# Shaping an antibody against peptide chain release factor 1

The target is a bacterial sequence annotated as peptide chain release factor 1, possibly a single domain of it. Its site is mostly helical, with a phenylalanine patch amid arginines and glutamates.

Target: MIQNNQELKATLDRIERFEKQVEKLRQVETNPRNYKLSAGGFLAEIDRMNLEVREYLSIHPNELVEQDAEVNA

Starting antibody Fv: VH: QVQLVQSGAEVKKPGASVKVSCKAFGYTDGGYSIHWVRQAPGQGLEWVGWIRPGTGRKNYAQKFQGRVTMTRDTSISTAYMELSRLRSDDTAVYYCARLDYSEYALDIWGQGTMVTVSS VL: DIQMTQSPSSVSASVGDRVTIACRASESISVYLNWYQQRPGKAPQLLIYAAIFLQSGVPSRFSGSGSGTDFTLTINSLQPEDFATYYCQQGNRNSSTFGGGTKLEIK

Modelled complex:
Amino acid sequence: MIQNNQELKATLDRIERFEKQVEKLRQVETNPRNYKLSAGGFLAEIDRMNLEVREYLSIHPNELVEQDAEVNA
Amino acid sequence: QVQLVQSGAEVKKPGASVKVSCKAFGYTDGGYSIHWVRQAPGQGLEWVGWIRPGTGRKNYAQKFQGRVTMTRDTSISTAYMELSRLRSDDTAVYYCARLDYSEYALDIWGQGTMVTVSS
Amino acid sequence: DIQMTQSPSSVSASVGDRVTIACRASESISVYLNWYQQRPGKAPQLLIYAAIFLQSGVPSRFSGSGSGTDFTLTINSLQPEDFATYYCQQGNRNSSTFGGGTKLEIK
């Protein structure tokens, strides 16, 4: 779950990396069955990550619960 | 250059506690967690738990629940792992490692801290 | 917890050989499978993340494949520096798990 803007940026970077991998597979994989197997995991994970991003962005920064750096040993 | 530097080797008796430190150099972002991984002599890697330095959130492997405490001091970029009620089978090298959330992988490892528990 | 089963536990090979190491998860971990190399006396080093992505500086003779539960690491022309122990790891969940390791020895 994304908890701050640094995690948001990391998640957006990972989405982009996975999208580029799928784009590469579309160019180099000629067998449709192999493409579906190879790309399916990345596509499903892209969907999941986009939902996390959407959920985080749906909350105004002033409504986020801030935690101290020394929260609960 | 990004690196994690750990505290020195420890020798302990059974029943004692040990606290290992892991200081981060060369980076400042909070898009990561610090994981602790141990390796008994001649054995494989065993995950102990993680702490998110930015929030202080943590999670421990079930095996270590109740014996391990992970903390951090963000003012000096340092994470700690404390293991209590030591037994001889806790003898291991204890590594800290950074999980970077853009890779979701342990991309930077400390040098390891040997903890020896003997009577 | 997710169990990671790695096979074989050891393999003997010669320089120039092709070696394949398998890793199986007890339930789907999507693409979140990492590979690490550990040379004797050294800390582990990240080799591959998200099943197939080579970490910066890793030679192209290393490759990964798989998704879901079945994953493979391949080394396509063994070099002397590749004789080490290799670990798979799932790390996208609240907890993490390593495979038991595969020791790659010179024949």

All structures and binding outcomes here are computed predictions, not measurements. Numbering is sequential along each chain. Antibody residues are marked heavy-chain or light-chain, and unmarked residues belong to the target.

## Around Arg17 and the heavy-chain loops

Problem: Heavy-chain Glu103, in CDR-H3, only grazes Arg17. What happens on swapping it to Tyr?

Solution: The variant comes out ahead in the prediction and becomes the best design so far. The tyrosine rests against Arg17, which loses its hydrogen bond to light-chain Tyr49. A ring against arginine probably offers more than a barely engaged acid.

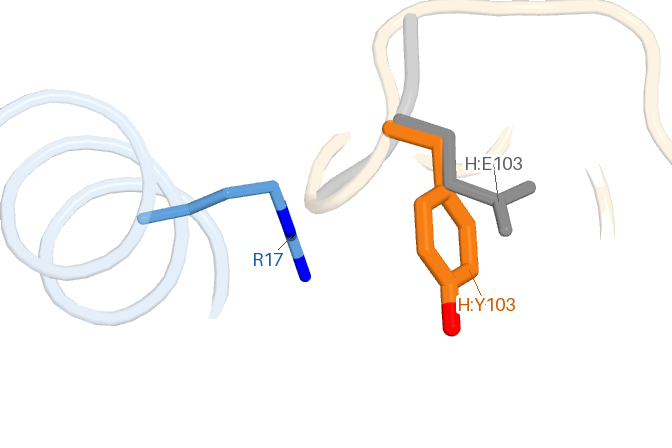
Heavy-chain Glu103 to Tyr beside Arg17, with the old side chain gray, the new orange and the target blue. The close-ups each come from a single predicted structure, whose polar contacts are dashed; only those that persist from model to model count as bonds in the text.

Problem: Heavy-chain Tyr103 now meets Arg17, while light-chain Ser30 in CDR-L1 brushes Gly41 and Glu45. What if they become Trp and Lys, respectively?

Solution: The prediction puts this variant far behind, without a reliable pose. Added bulk may be responsible, but neither swap is isolated.

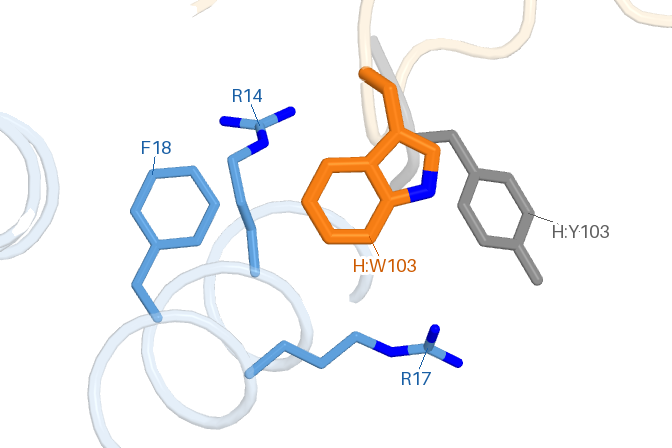
Heavy-chain Tyr103 to Trp, with Arg14, Arg17 and Phe18.

Problem: Heavy-chain Lys58, in CDR-H2, has no lasting target contact. Does swapping it to Thr matter?

Solution: It comes out about level and is not kept. The threonine makes no steady contact either, and new packing by its neighbors against the target's tail brings no clear benefit.

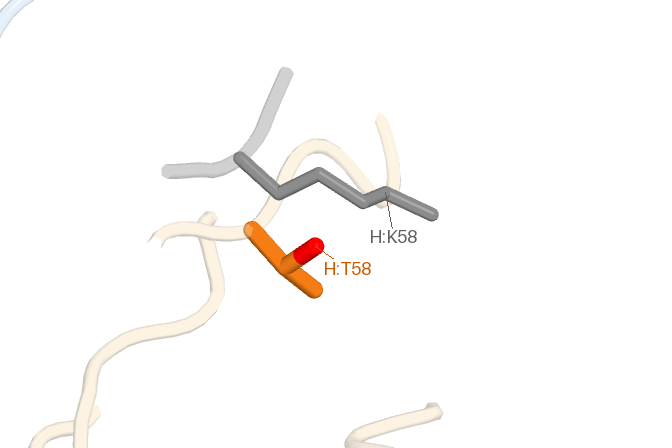
Heavy-chain Lys58 to Thr, with no target residue close enough to draw.

Problem: Heavy-chain Ser102 touches Ala10 and hydrogen-bonds to Arg17, heavy-chain Tyr103 lies against Arg17, and light-chain Ala50 in CDR-L2 meets Phe18. How do Glu, Val and Phe fare in their respective places?

Solution: Together they fall behind, with no dependable placement. Lost arginine contacts or crowding at Phe18 could each contribute.

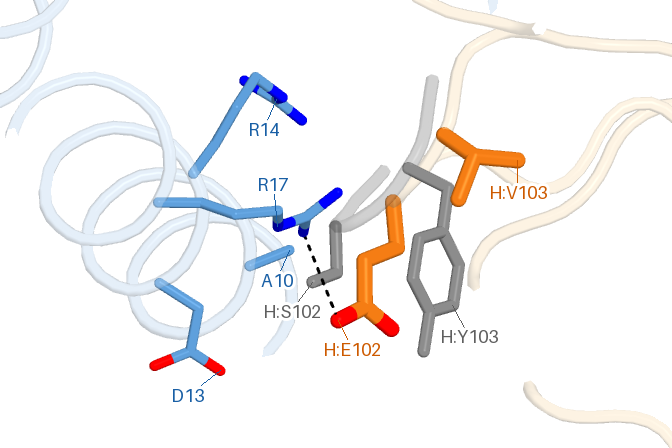
Heavy-chain Ser102 to Glu and Tyr103 to Val, with Ala10, Asp13, Arg14 and Arg17.

Problem: What about pairing light-chain Ala50 to Phe, at Phe18, with heavy-chain Tyr103 to Glu, at Arg17?

Solution: This variant lands far behind, its pose uncertain. It undoes the earlier gain, and the phenylalanine may not fit where alanine does.

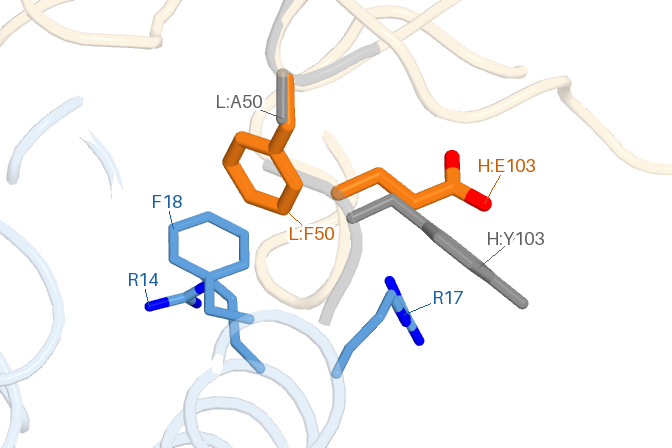
Light-chain Ala50 to Phe and heavy-chain Tyr103 to Glu, with Arg14, Arg17 and Phe18.

## The target's N-terminal stretch and nearby surface

Problem: Heavy-chain Arg52, in CDR-H2, forms a salt bridge with Glu7 and hydrogen-bonds to Gln3 and the Met1 backbone. Light-chain Phe53 nestles among Arg17, Phe18, Gln21 and Phe42. What if the arginine becomes Met and the phenylalanine Tyr?

Solution: The pair comes out far behind and cannot be placed confidently. Methionine cannot form the salt bridge, and the added hydroxyl may suit the aromatic patch poorly.

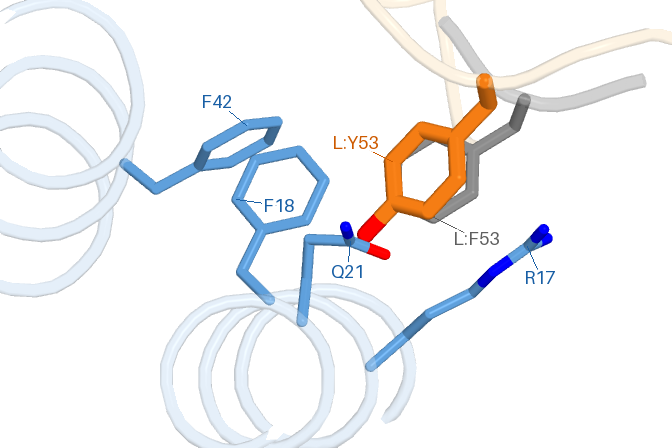
Light-chain Phe53 to Tyr, with Arg17, Phe18, Gln21 and Phe42.

Problem: Heavy-chain Gly30 in CDR-H1 skims Gln6, heavy-chain Tyr103 contacts Arg17, and light-chain Asn92 in CDR-L3 has no steady partner. What follows from Thr, Asp and Ser, respectively?

Solution: The variant trails in the prediction, with no trustworthy pose. Losing the ring at Arg17 is one possible cause.

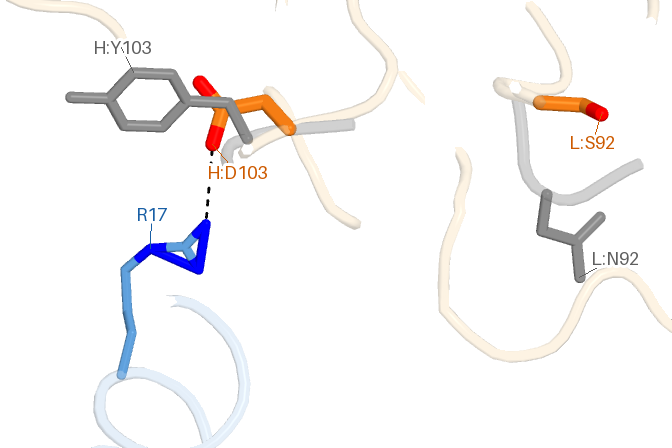
Heavy-chain Tyr103 to Asp and light-chain Asn92 to Ser, with Arg17.

Problem: Heavy-chain Arg52 holds Met1, Gln3 and Glu7, whereas light-chain Gln55 makes no regular contact. Suppose the first becomes Asn and the second Glu?

Solution: This pair comes out behind, its placement unresolved. Asparagine is neutral and perhaps too short to reach Glu7, though the other swap may contribute.

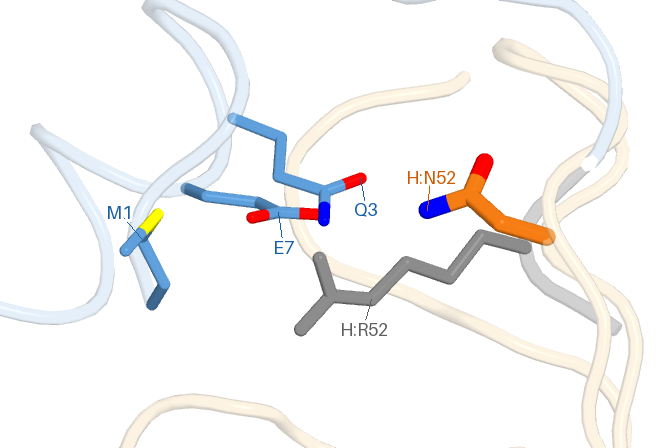
Heavy-chain Arg52 to Asn, laid onto the earlier pose, with Met1, Gln3 and Glu7.

Problem: What does heavy-chain Gly30 to Lys do alone, at the fringe of Gln6?

Solution: The prediction places it behind. Lysine still only skims Gln6. Arg17 trades a hydrogen bond with heavy-chain Ser102 for one with light-chain Tyr49, and heavy-chain Arg52 loses its packing against Gln3, suggesting an indirect effect.

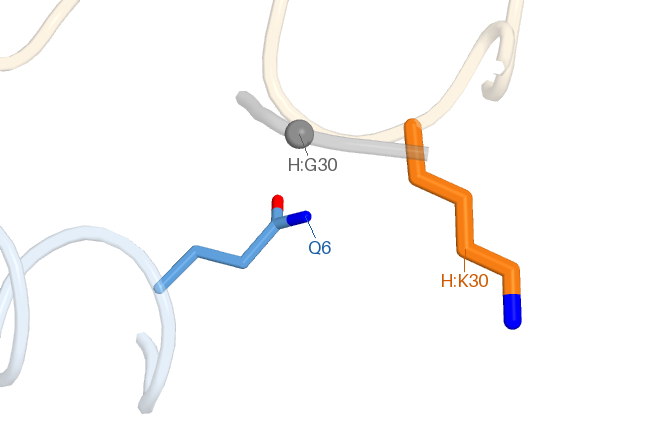
Heavy-chain Gly30 to Lys near Gln6, with the old binder laid onto the new pose.

Problem: What if heavy-chain Arg52, the partner of Met1, Gln3 and Glu7, alone becomes Leu?

Solution: It drops far behind, without a credible pose. Leucine's side chain offers neither charge nor hydrogen bonds, so this position probably needs a polar group that reaches Glu7.

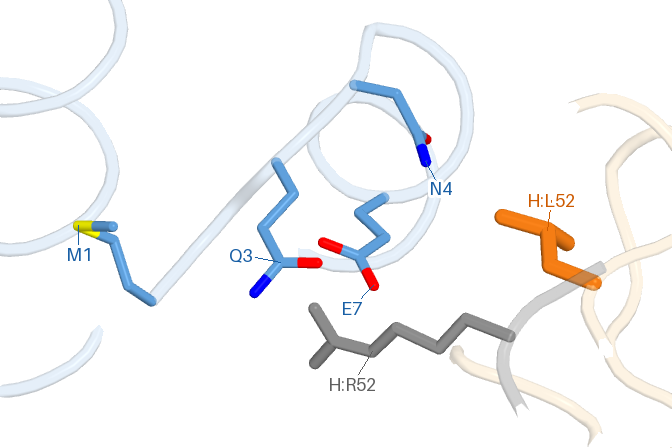
Heavy-chain Arg52 to Leu, with Met1, Gln3, Asn4 and Glu7.

Problem: Heavy-chain Gly30 scarcely reaches Gln6. How does Thr fare there by itself?

Solution: It comes out behind, with no settled pose. Since lysine also trails, the loop may need glycine's small size or backbone freedom.

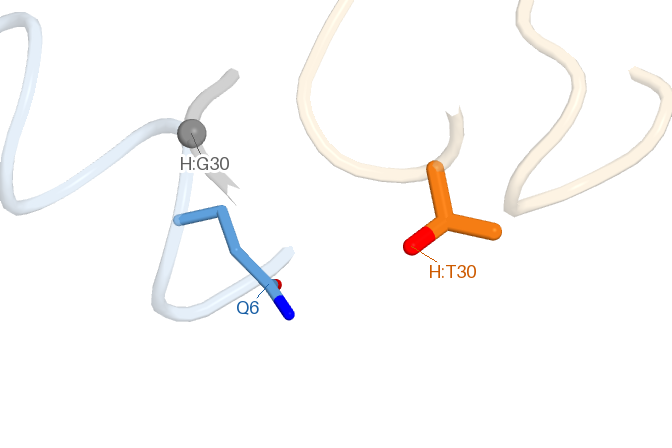
Heavy-chain Gly30 to Thr near Gln6, laid onto the earlier pose.

## Along the helix from Glu7 to Gln21

Problem: Heavy-chain Tyr101 leans on Glu7 and makes a backbone hydrogen bond to Arg14. What does Met do here?

Solution: The variant falls behind, its position on the target unclear. A flexible, nonpolar side chain may be a poor neighbor for Glu7.

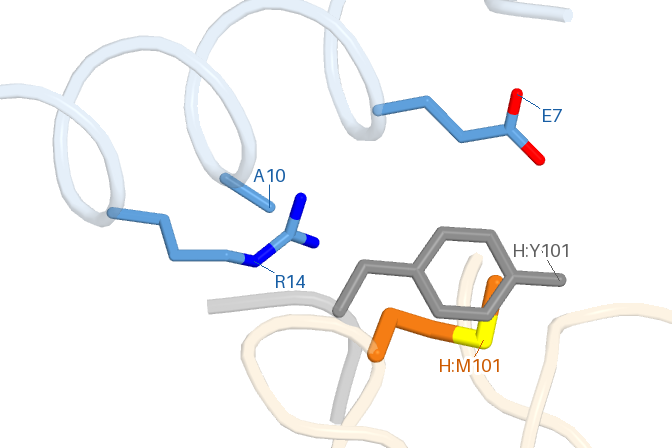
Heavy-chain Tyr101 to Met, with Glu7, Ala10 and Arg14.

Problem: Now take heavy-chain Tyr101 to Lys, light-chain Tyr49 to Asp and light-chain Ile52 to Val. The first old residue meets Glu7 and Arg14, the second, in the framework, meets Arg17, and the third meets Gln21 and Phe42. What results?

Solution: The trio comes out ahead and is carried forward. The lysine forms a salt bridge with Glu7, the aspartate forms one with Arg17, and the valine keeps isoleucine's contacts. Matching charges plausibly outweigh hydrogen bonds lost elsewhere, though no single swap can take the credit.

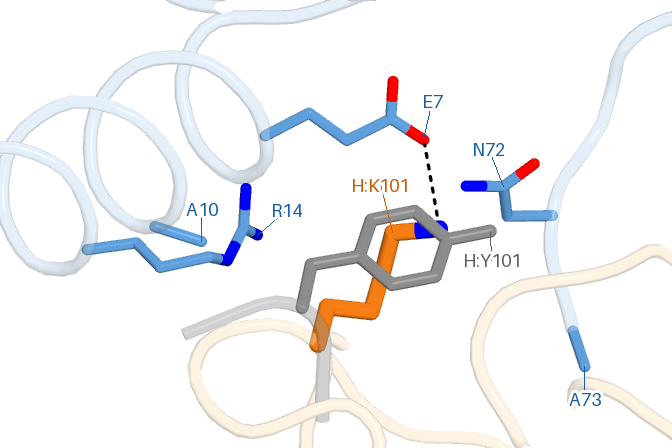
Heavy-chain Tyr101 to Lys, with Glu7, Ala10, Arg14, Asn72 and Ala73.

Problem: Heavy-chain Ser102 now makes a backbone hydrogen bond to Arg14. Light-chain Tyr32 touches Arg14 and Phe18 and hydrogen-bonds to Glu45. What if the serine becomes Tyr and the tyrosine Glu?

Solution: This variant moves ahead in the prediction, becoming the best design so far. In a shifted pose, the new tyrosine lies across Asp13, Arg14 and Arg17, hydrogen-bonding to both arginines. The glutamate forms a salt bridge with Arg14. Together these gains may offset placing that acid near Glu45 and losing the bridge from heavy-chain Lys101 to Glu7.

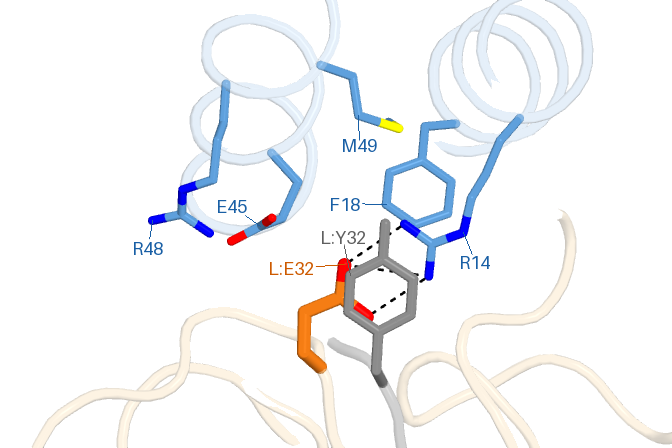
Light-chain Tyr32 to Glu, with Arg14, Phe18, Glu45, Arg48 and Met49.

Problem: Heavy-chain Arg52 engages Gln3 and Glu7, while heavy-chain Thr55 grazes Gln3. How do Tyr and Asn, respectively, compare?

Solution: The prediction is roughly level, so neither swap is kept. The tyrosine touches Gln3 and hydrogen-bonds to Glu7, and the asparagine hydrogen-bonds to Gln3. These contacts may stand in for the salt bridge.

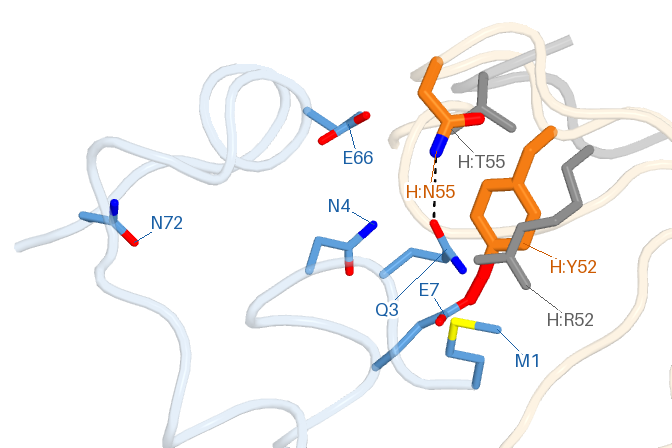
Heavy-chain Arg52 to Tyr and Thr55 to Asn, with target residues including Gln3 and Glu7.

## The whole interface

The best design overall carries heavy-chain Lys101, Tyr102 and Tyr103 with light-chain Glu32, Asp49 and Val52. It comes out far ahead of the start in the prediction, with moderate confidence in its modelled interface.

Its sequence: VH: QVQLVQSGAEVKKPGASVKVSCKAFGYTDGGYSIHWVRQAPGQGLEWVGWIRPGTGRKNYAQKFQGRVTMTRDTSISTAYMELSRLRSDDTAVYYCARLDKYYYALDIWGQGTMVTVSS VL: DIQMTQSPSSVSASVGDRVTIACRASESISVELNWYQQRPGKAPQLLIDAAVFLQSGVPSRFSGSGSGTDFTLTINSLQPEDFATYYCQQGNRNSSTFGGGTKLEIK

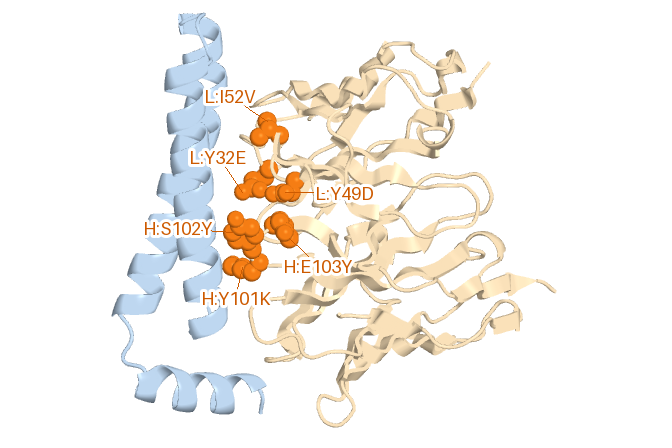
The final complex, target pale blue and binder pale orange, with side chains changed from the start as orange spheres.

The predictions favor surrounding Arg14 and Arg17 with rings and acids: tyrosines at heavy-chain 102 and 104, and carboxylates at light-chain 32 and 49. Heavy-chain Tyr103 helps when introduced, although it is not among the final contacts, and heavy-chain Lys101 ends up paired with Glu52. The Phe18 and Phe42 patch is matched by nonpolar light-chain Val31, Ala50, Val52 and Phe53. Heavy-chain 52 appears to need a long side chain with a polar tip for Glu7, either arginine or tyrosine accompanied by heavy-chain Asn55.

The predictions disfavor leucine at heavy-chain 52, methionine at heavy-chain 101, and lysine or threonine in place of heavy-chain Gly30. A bulky ring at light-chain 50 is also suspect, though it appears only alongside other swaps.